Researcher: The target is a bacterial DUF4031 domain-containing protein.

Target sequence: MAVYVDPIFDHGEKGLWCHLTGESMEELHTFAKQLGLRRIWFQPKSIPHYDLNPYLRQLAVENGAIPLSRKEFVKKVREMKAQWGE

Starting minibinder sequence: GYSSREILLRIIQDLPIPEAVRAFRRLQPGFSEREARRLVRRAKDEIFKALYLVVRRKKARGEPIDPDEVYEELIALVIKENPDLVEEMMNQ

Modeller: All structures and binding changes here are computed predictions, unconfirmed by measurement.

Researcher: The first variant takes binder Ile17 to Phe, in helix 2, where the isoleucine only grazes target Glu13 and Lys14. What happens?

Modeller: Computed binding goes up, and this becomes the current lead. Phe17 rests against both target residues, probably because its broad ring reaches the carbon stretches of their side chains. Elsewhere, binder Phe48 gains contact with target Trp17 and binder Leu51 with target Trp41, though binder Asp68 loses its salt bridge to target Arg38.

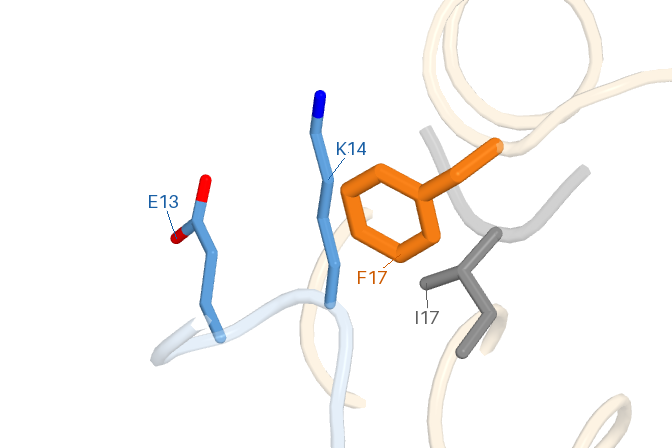
Binder Ile17 to Phe beside target Glu13 and Lys14, with the old side chain gray, the new one orange and target residues blue. Throughout, dashed lines are the polar contacts of just the one model drawn; the description keeps to bonds found in a majority of the models.

Researcher: With Phe17 kept, what about binder Tyr52 to Ile? This helix 3 tyrosine lies against target Tyr55 and Leu59.

Modeller: Predicted affinity decreases sharply. The binder can no longer be placed reliably on the target, so its new contacts are unknown. A short, branched side chain presumably cannot cover the surface that the aromatic ring does.

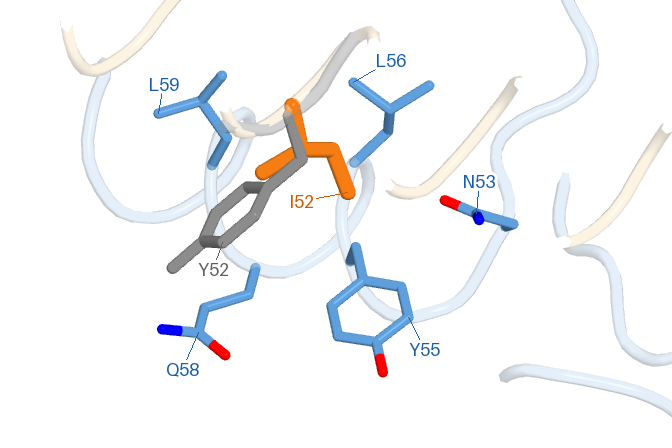
Binder Tyr52 to Ile, overlaid on the current lead's pose, near target Tyr55, Leu56 and Leu59.

Researcher: Binder Val55, also in helix 3, touches target Leu35 and Leu59. How does Val55 to Leu fare?

Modeller: It is a much poorer predicted binder than the current lead, and no dependable docked arrangement emerges. Both residues are hydrophobic, so the likely issue is shape: the longer leucine may not fit against the two target leucines.

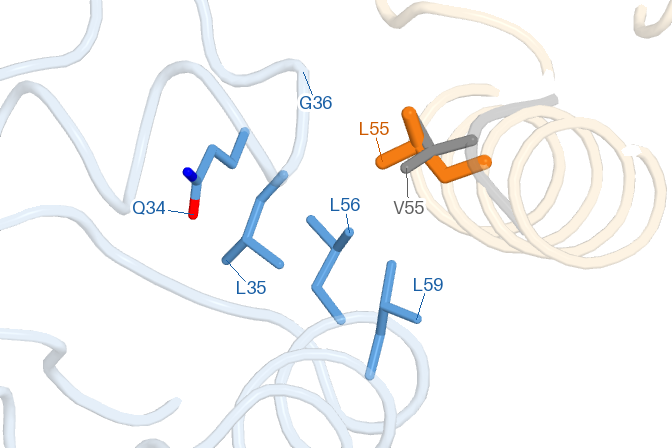
Binder Val55 to Leu, with target Leu35, Leu56 and Leu59.

Researcher: In helix 1, binder Asp14 forms a salt bridge with target Arg38 and contacts Ile40. What does Asp14 to Asn do?

Modeller: The variant underperforms the current lead in silico. Asn14 still meets target Ile40 and makes a hydrogen bond to Trp41, but the salt bridge is gone. Since the size hardly changes, this suggests that the negative charge matters.

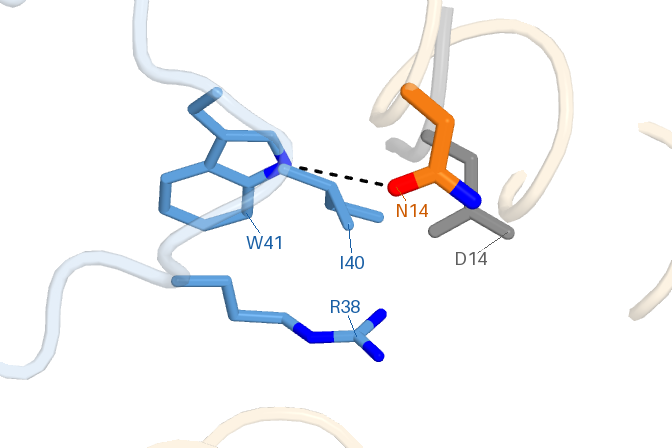
Binder Asp14 to Asn, with target Arg38, Ile40 and Trp41.

Researcher: And binder Leu51 to Lys? That helix 3 leucine sits against target Gly36, Trp41 and Leu56.

Modeller: Computed binding goes down steeply, leaving no trustworthy model of the complex. Lysine would bring a charge into a largely nonpolar patch, where shedding its surrounding water is probably costly.

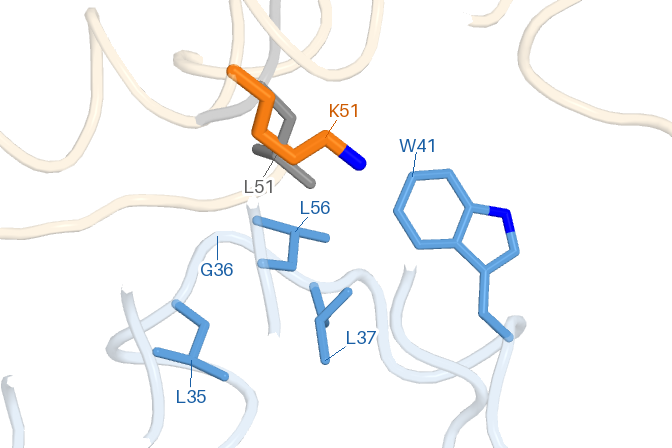
Binder Leu51 to Lys, near target Gly36, Trp41 and Leu56.

Researcher: Binder Ile65 lies in a loop and leans on target Gln34. What comes of Ile65 to Gln?

Modeller: It underperforms by a wide margin in silico, and the binder's position becomes uncertain. Isoleucine may both supply nonpolar contact and steady the loop, jobs that a flexible, polar glutamine would do less well.

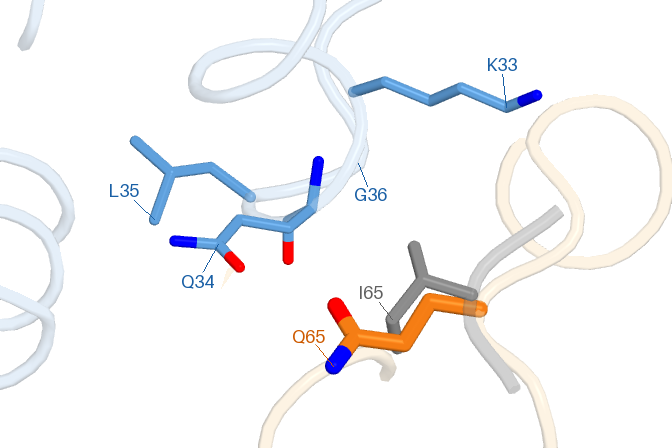
Binder Ile65 to Gln, overlaid on the current lead's pose, near target Lys33, Gln34 and Leu35.

Researcher: Binder Phe48, in helix 3, nestles among target Trp17, Trp41, Asn53 and Leu56. What is predicted for Phe48 to Asn?

Modeller: A large decrease in predicted affinity. Asn48 retains only target Asn53, and binder Gln13 loses its backbone hydrogen bond to target Trp41. The salt bridge from binder Asp68 returns, but apparently cannot make up for the ring's lost hydrophobic contacts.

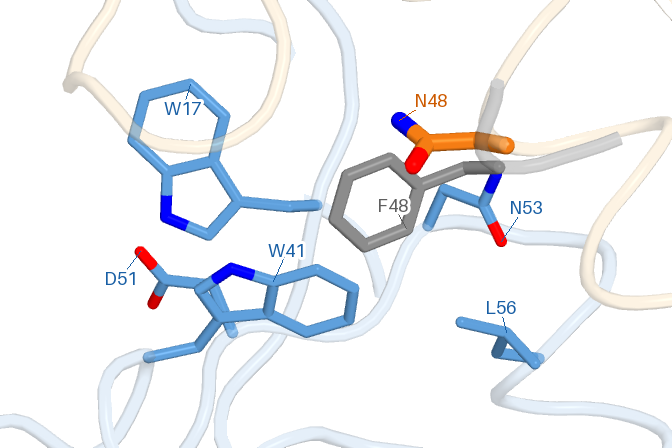
Binder Phe48 to Asn, among target Trp17, Trp41, Asn53 and Leu56.

Researcher: Back at binder Leu51, next to target Gly36, Trp41 and Leu56, how does Leu51 to Ile compare?

Modeller: Computed binding is essentially unchanged, so the current lead keeps leucine. Ile51 touches the same target residues, with some shifts elsewhere. The site seems to accept either branching pattern in a nonpolar side chain of this size.

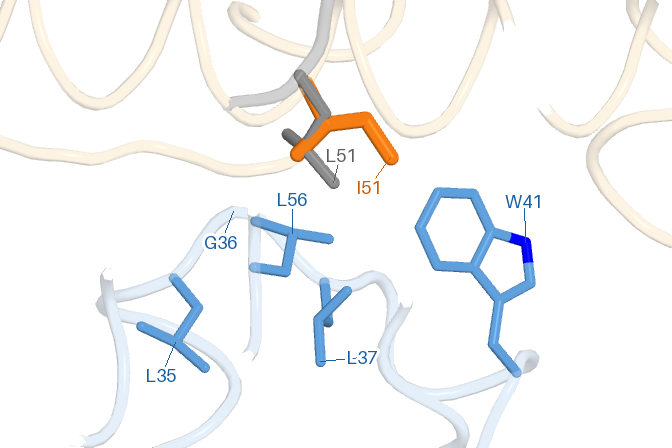
Binder Leu51 to Ile, near target Gly36, Trp41 and Leu56.

Researcher: What about binder Asp14 to Trp, replacing the partner of target Arg38 and Ile40?

Modeller: That gives a far poorer predicted binder, with no credible bound arrangement. Tryptophan removes the charge that pairs with target Arg38, and its bulk may also crowd the site.

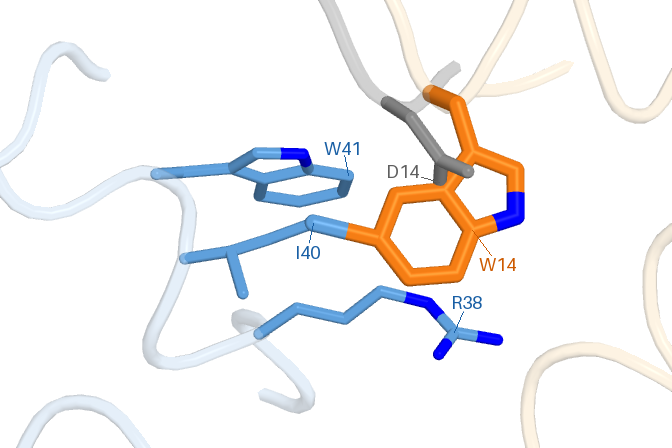
Binder Asp14 to Trp, with target Arg38, Ile40 and Trp41.

Researcher: Binder Phe17 lies along target Glu13 and Lys14. What follows from Phe17 to Val?

Modeller: Predicted affinity decreases. Val17 reaches target Lys14 but not Glu13, and binder Leu51 loses touch with target Trp41. Although the neighbouring binder Pro18 now meets target Lys14, valine seems too small to stand in for the ring.

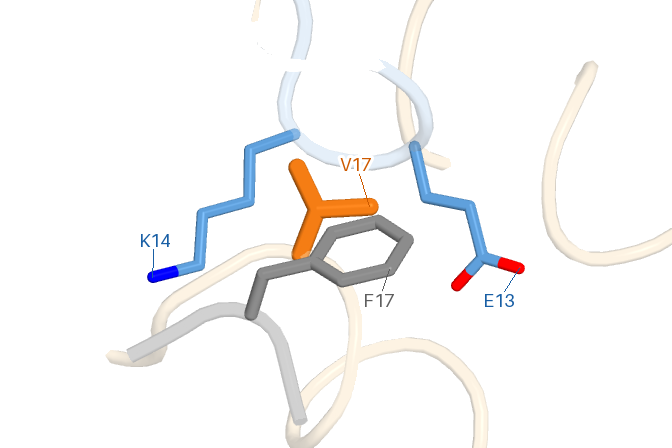
Binder Phe17 to Val, beside target Glu13 and Lys14.

Researcher: How about binder Phe48 to His, in the site formed by target Trp17, Trp41, Asn53 and Leu56?

Modeller: Computed binding goes down a long way. His48 touches target Asn53 and hydrogen bonds to it, but loses the tryptophans and the leucine. A ring alone appears insufficient when it is smaller and more polar.

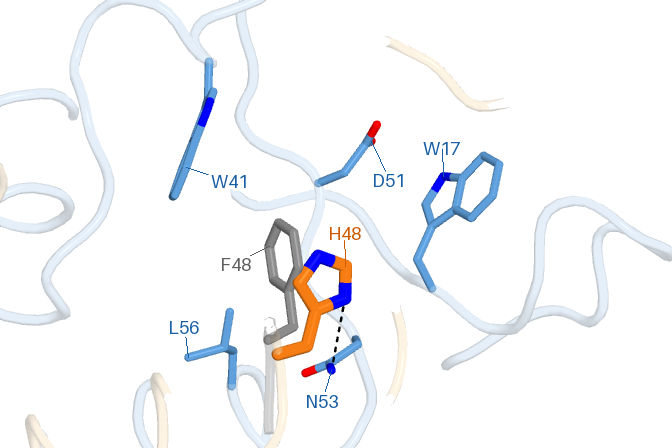
Binder Phe48 to His, among target Trp17, Trp41, Asn53 and Leu56.

Researcher: And binder Phe48 to Thr, starting from those same contacts?

Modeller: It underperforms the current lead in silico, though less severely than asparagine or histidine. Thr48 also keeps only target Asn53. New hydrogen bonds, from binder Asp14 to target Trp41 and from binder Arg41 to the backbone of target Lys14, may soften the loss.

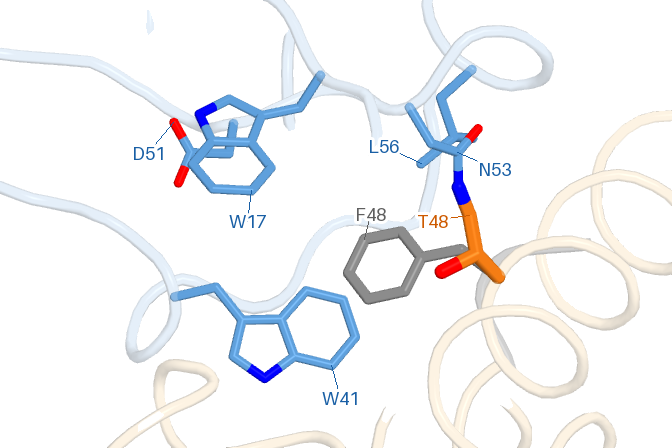
Binder Phe48 to Thr, among target Trp17, Trp41, Asn53 and Leu56.

Researcher: The next replacement is binder Asp14 to Phe, again where aspartate meets target Arg38 and Ile40. What is the result?

Modeller: Predicted affinity decreases greatly, and the binder finds no well-defined placement. As with tryptophan, a large uncharged ring seems a poor match for a site that pairs a small acid with arginine.

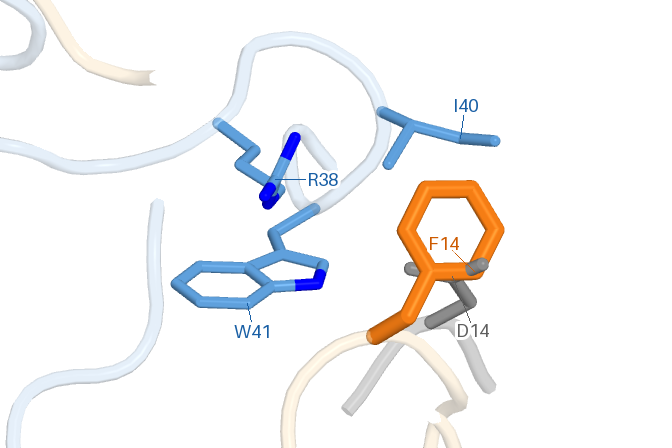
Binder Asp14 to Phe, with target Arg38, Ile40 and Trp41.

Researcher: What does binder Phe17 to Met do, where the ring covers target Glu13 and Lys14?

Modeller: The variant is a poorer predicted binder. Met17 holds only target Lys14, and helix 1 contacts rearrange: binder Gln13 leaves target Trp41, and binder Asp14 loses its salt bridge. Like isoleucine and valine, methionine lacks the flat face that probably lets phenylalanine span both target residues.

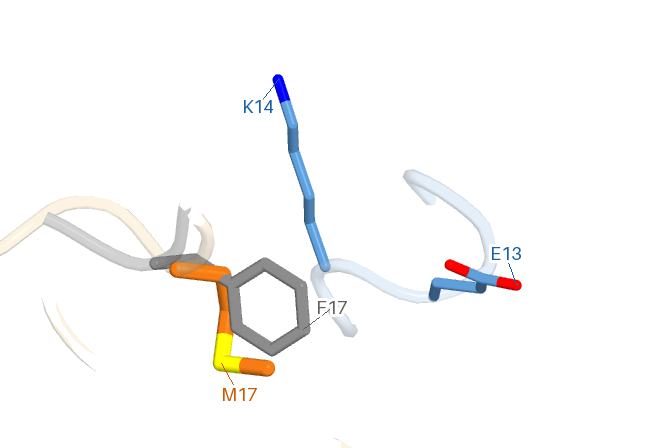
Binder Phe17 to Met, beside target Glu13 and Lys14.

Researcher: In helix 4, binder Pro67 contacts target Lys33, Gly36 and Arg38. How does Pro67 to Leu turn out?

Modeller: Computed binding goes down markedly. Leu67 keeps target Lys33 and Gly36 but loses Arg38, while binder Gln13 and Asp14 part from target Trp41 and Ile40, respectively. Proline's compact, rigid ring may help seat the binder so that helix 1 also fits.

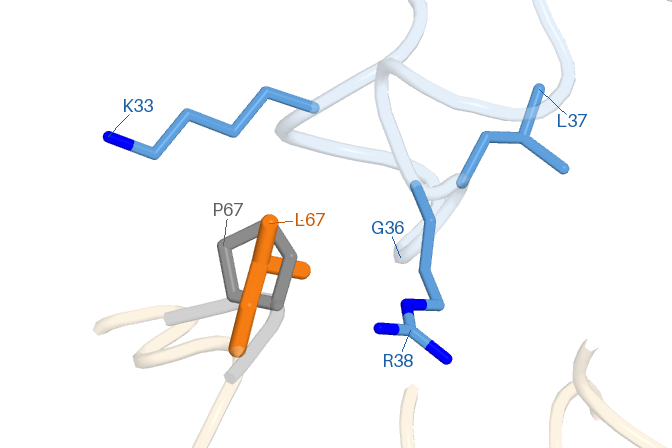
Binder Pro67 to Leu, near target Lys33, Gly36 and Arg38.

Researcher: Binder Leu74, also in helix 4, has no consistent contact with the target. What about Leu74 to Thr?

Modeller: It strongly outperforms the current lead in silico and takes its place. Thr74 makes no lasting target contact either. Binder Asp14 gains a hydrogen bond to target Trp41 and binder Phe48 reaches target Leu37, but binder Gln13 and Lys59 lose hydrogen bonds, and binder Arg10 comes near the like-charged target Arg38. The helices may settle differently, though the contacts do not clearly explain the gain.

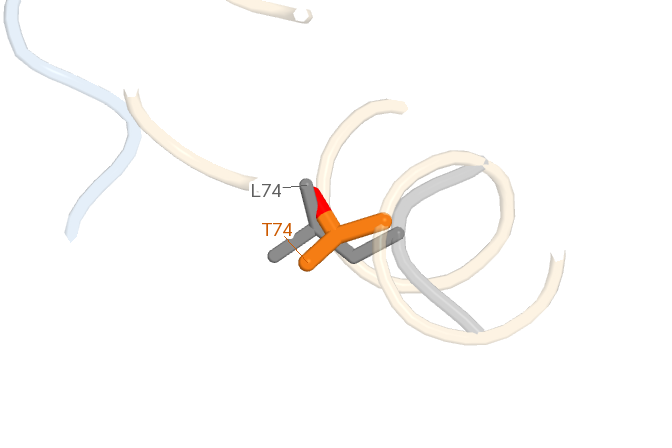
Binder Leu74 to Thr, with no target residue close enough to be drawn.

Researcher: With Phe17 and Thr74 in place, what does binder Lys49 to Arg do? This helix 3 lysine just brushes target Asn53 and Tyr55.

Modeller: Predicted affinity stays about level, and lysine is retained. Arg49 lies more fully against target Tyr55, but that contact seems to add little.

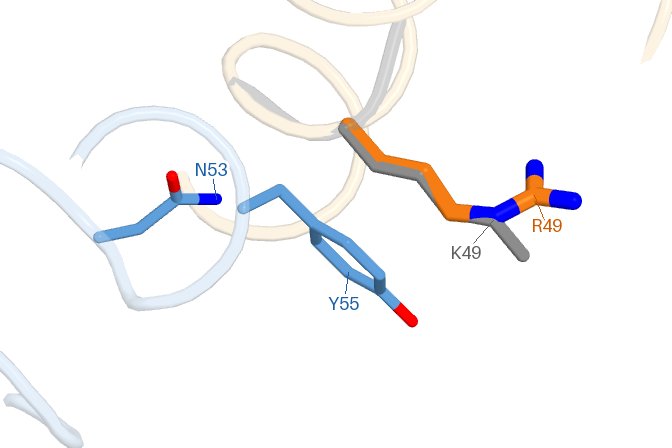
Binder Lys49 to Arg, beside target Asn53 and Tyr55.

Researcher: Binder Asp14 now pairs with target Arg38, touches Ile40 and hydrogen bonds to Trp41. What happens with Asp14 to Gly?

Modeller: Computed binding goes down substantially against the current lead. Gly14 only skims target Trp41, having no side chain to make those interactions, and it may also loosen helix 1. Smaller, similar and larger replacements all lack the negative charge, which is the likely common cause.

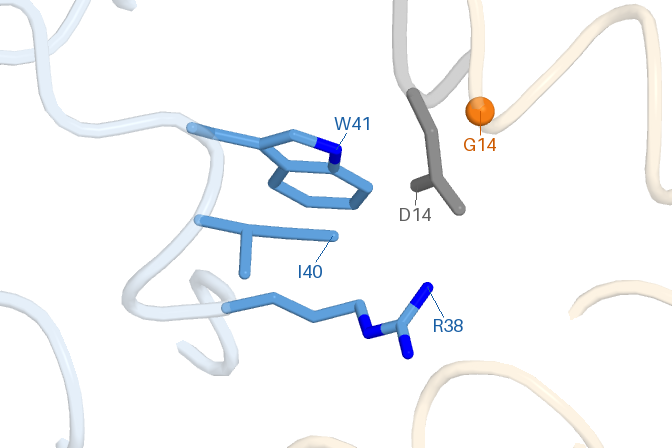
Binder Asp14 to Gly, with target Arg38, Ile40 and Trp41.

Researcher: Which design ranks best overall?

Modeller: The one carrying Ile17 to Phe and Leu74 to Thr, a far better predicted binder than the start, with a confidently modelled interface.

Final sequence: GYSSREILLRIIQDLPFPEAVRAFRRLQPGFSEREARRLVRRAKDEIFKALYLVVRRKKARGEPIDPDEVYEETIALVIKENPDLVEEMMNQ

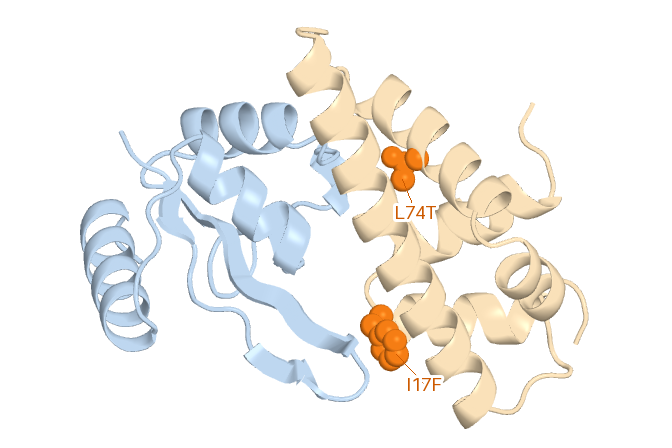
The whole final complex, with the target pale blue, the binder pale orange, and binder Phe17 and Thr74 as orange spheres.

Researcher: What does this target want from a binder?

Modeller: The predictions favor a closely fitted hydrophobic face on binder helix 3. That means Phe48 against target Trp17, Trp41 and Leu56; leucine or isoleucine at position 51 beside target Trp41; Tyr52 against target Tyr55 and Leu59; and a compact Val55 against target Leu35 and Leu59.

Around that face, they favor binder Asp14 as a small acid for target Arg38, and aromatic Phe17 across target Glu13 and Lys14. They also favor nonpolar Ile65 by target Gln34 and rigid Pro67 by target Lys33 and Arg38. Threonine is preferred over leucine at binder position 74, apparently for indirect reasons, while position 49 accepts lysine or arginine.

The replacements to avoid in the binder, by these predictions, are polar or charged residues at 48, 51 and 65, uncharged ones at 14, non-aromatic ones at 17 and 52, and the bulkier leucine at 55 and 67.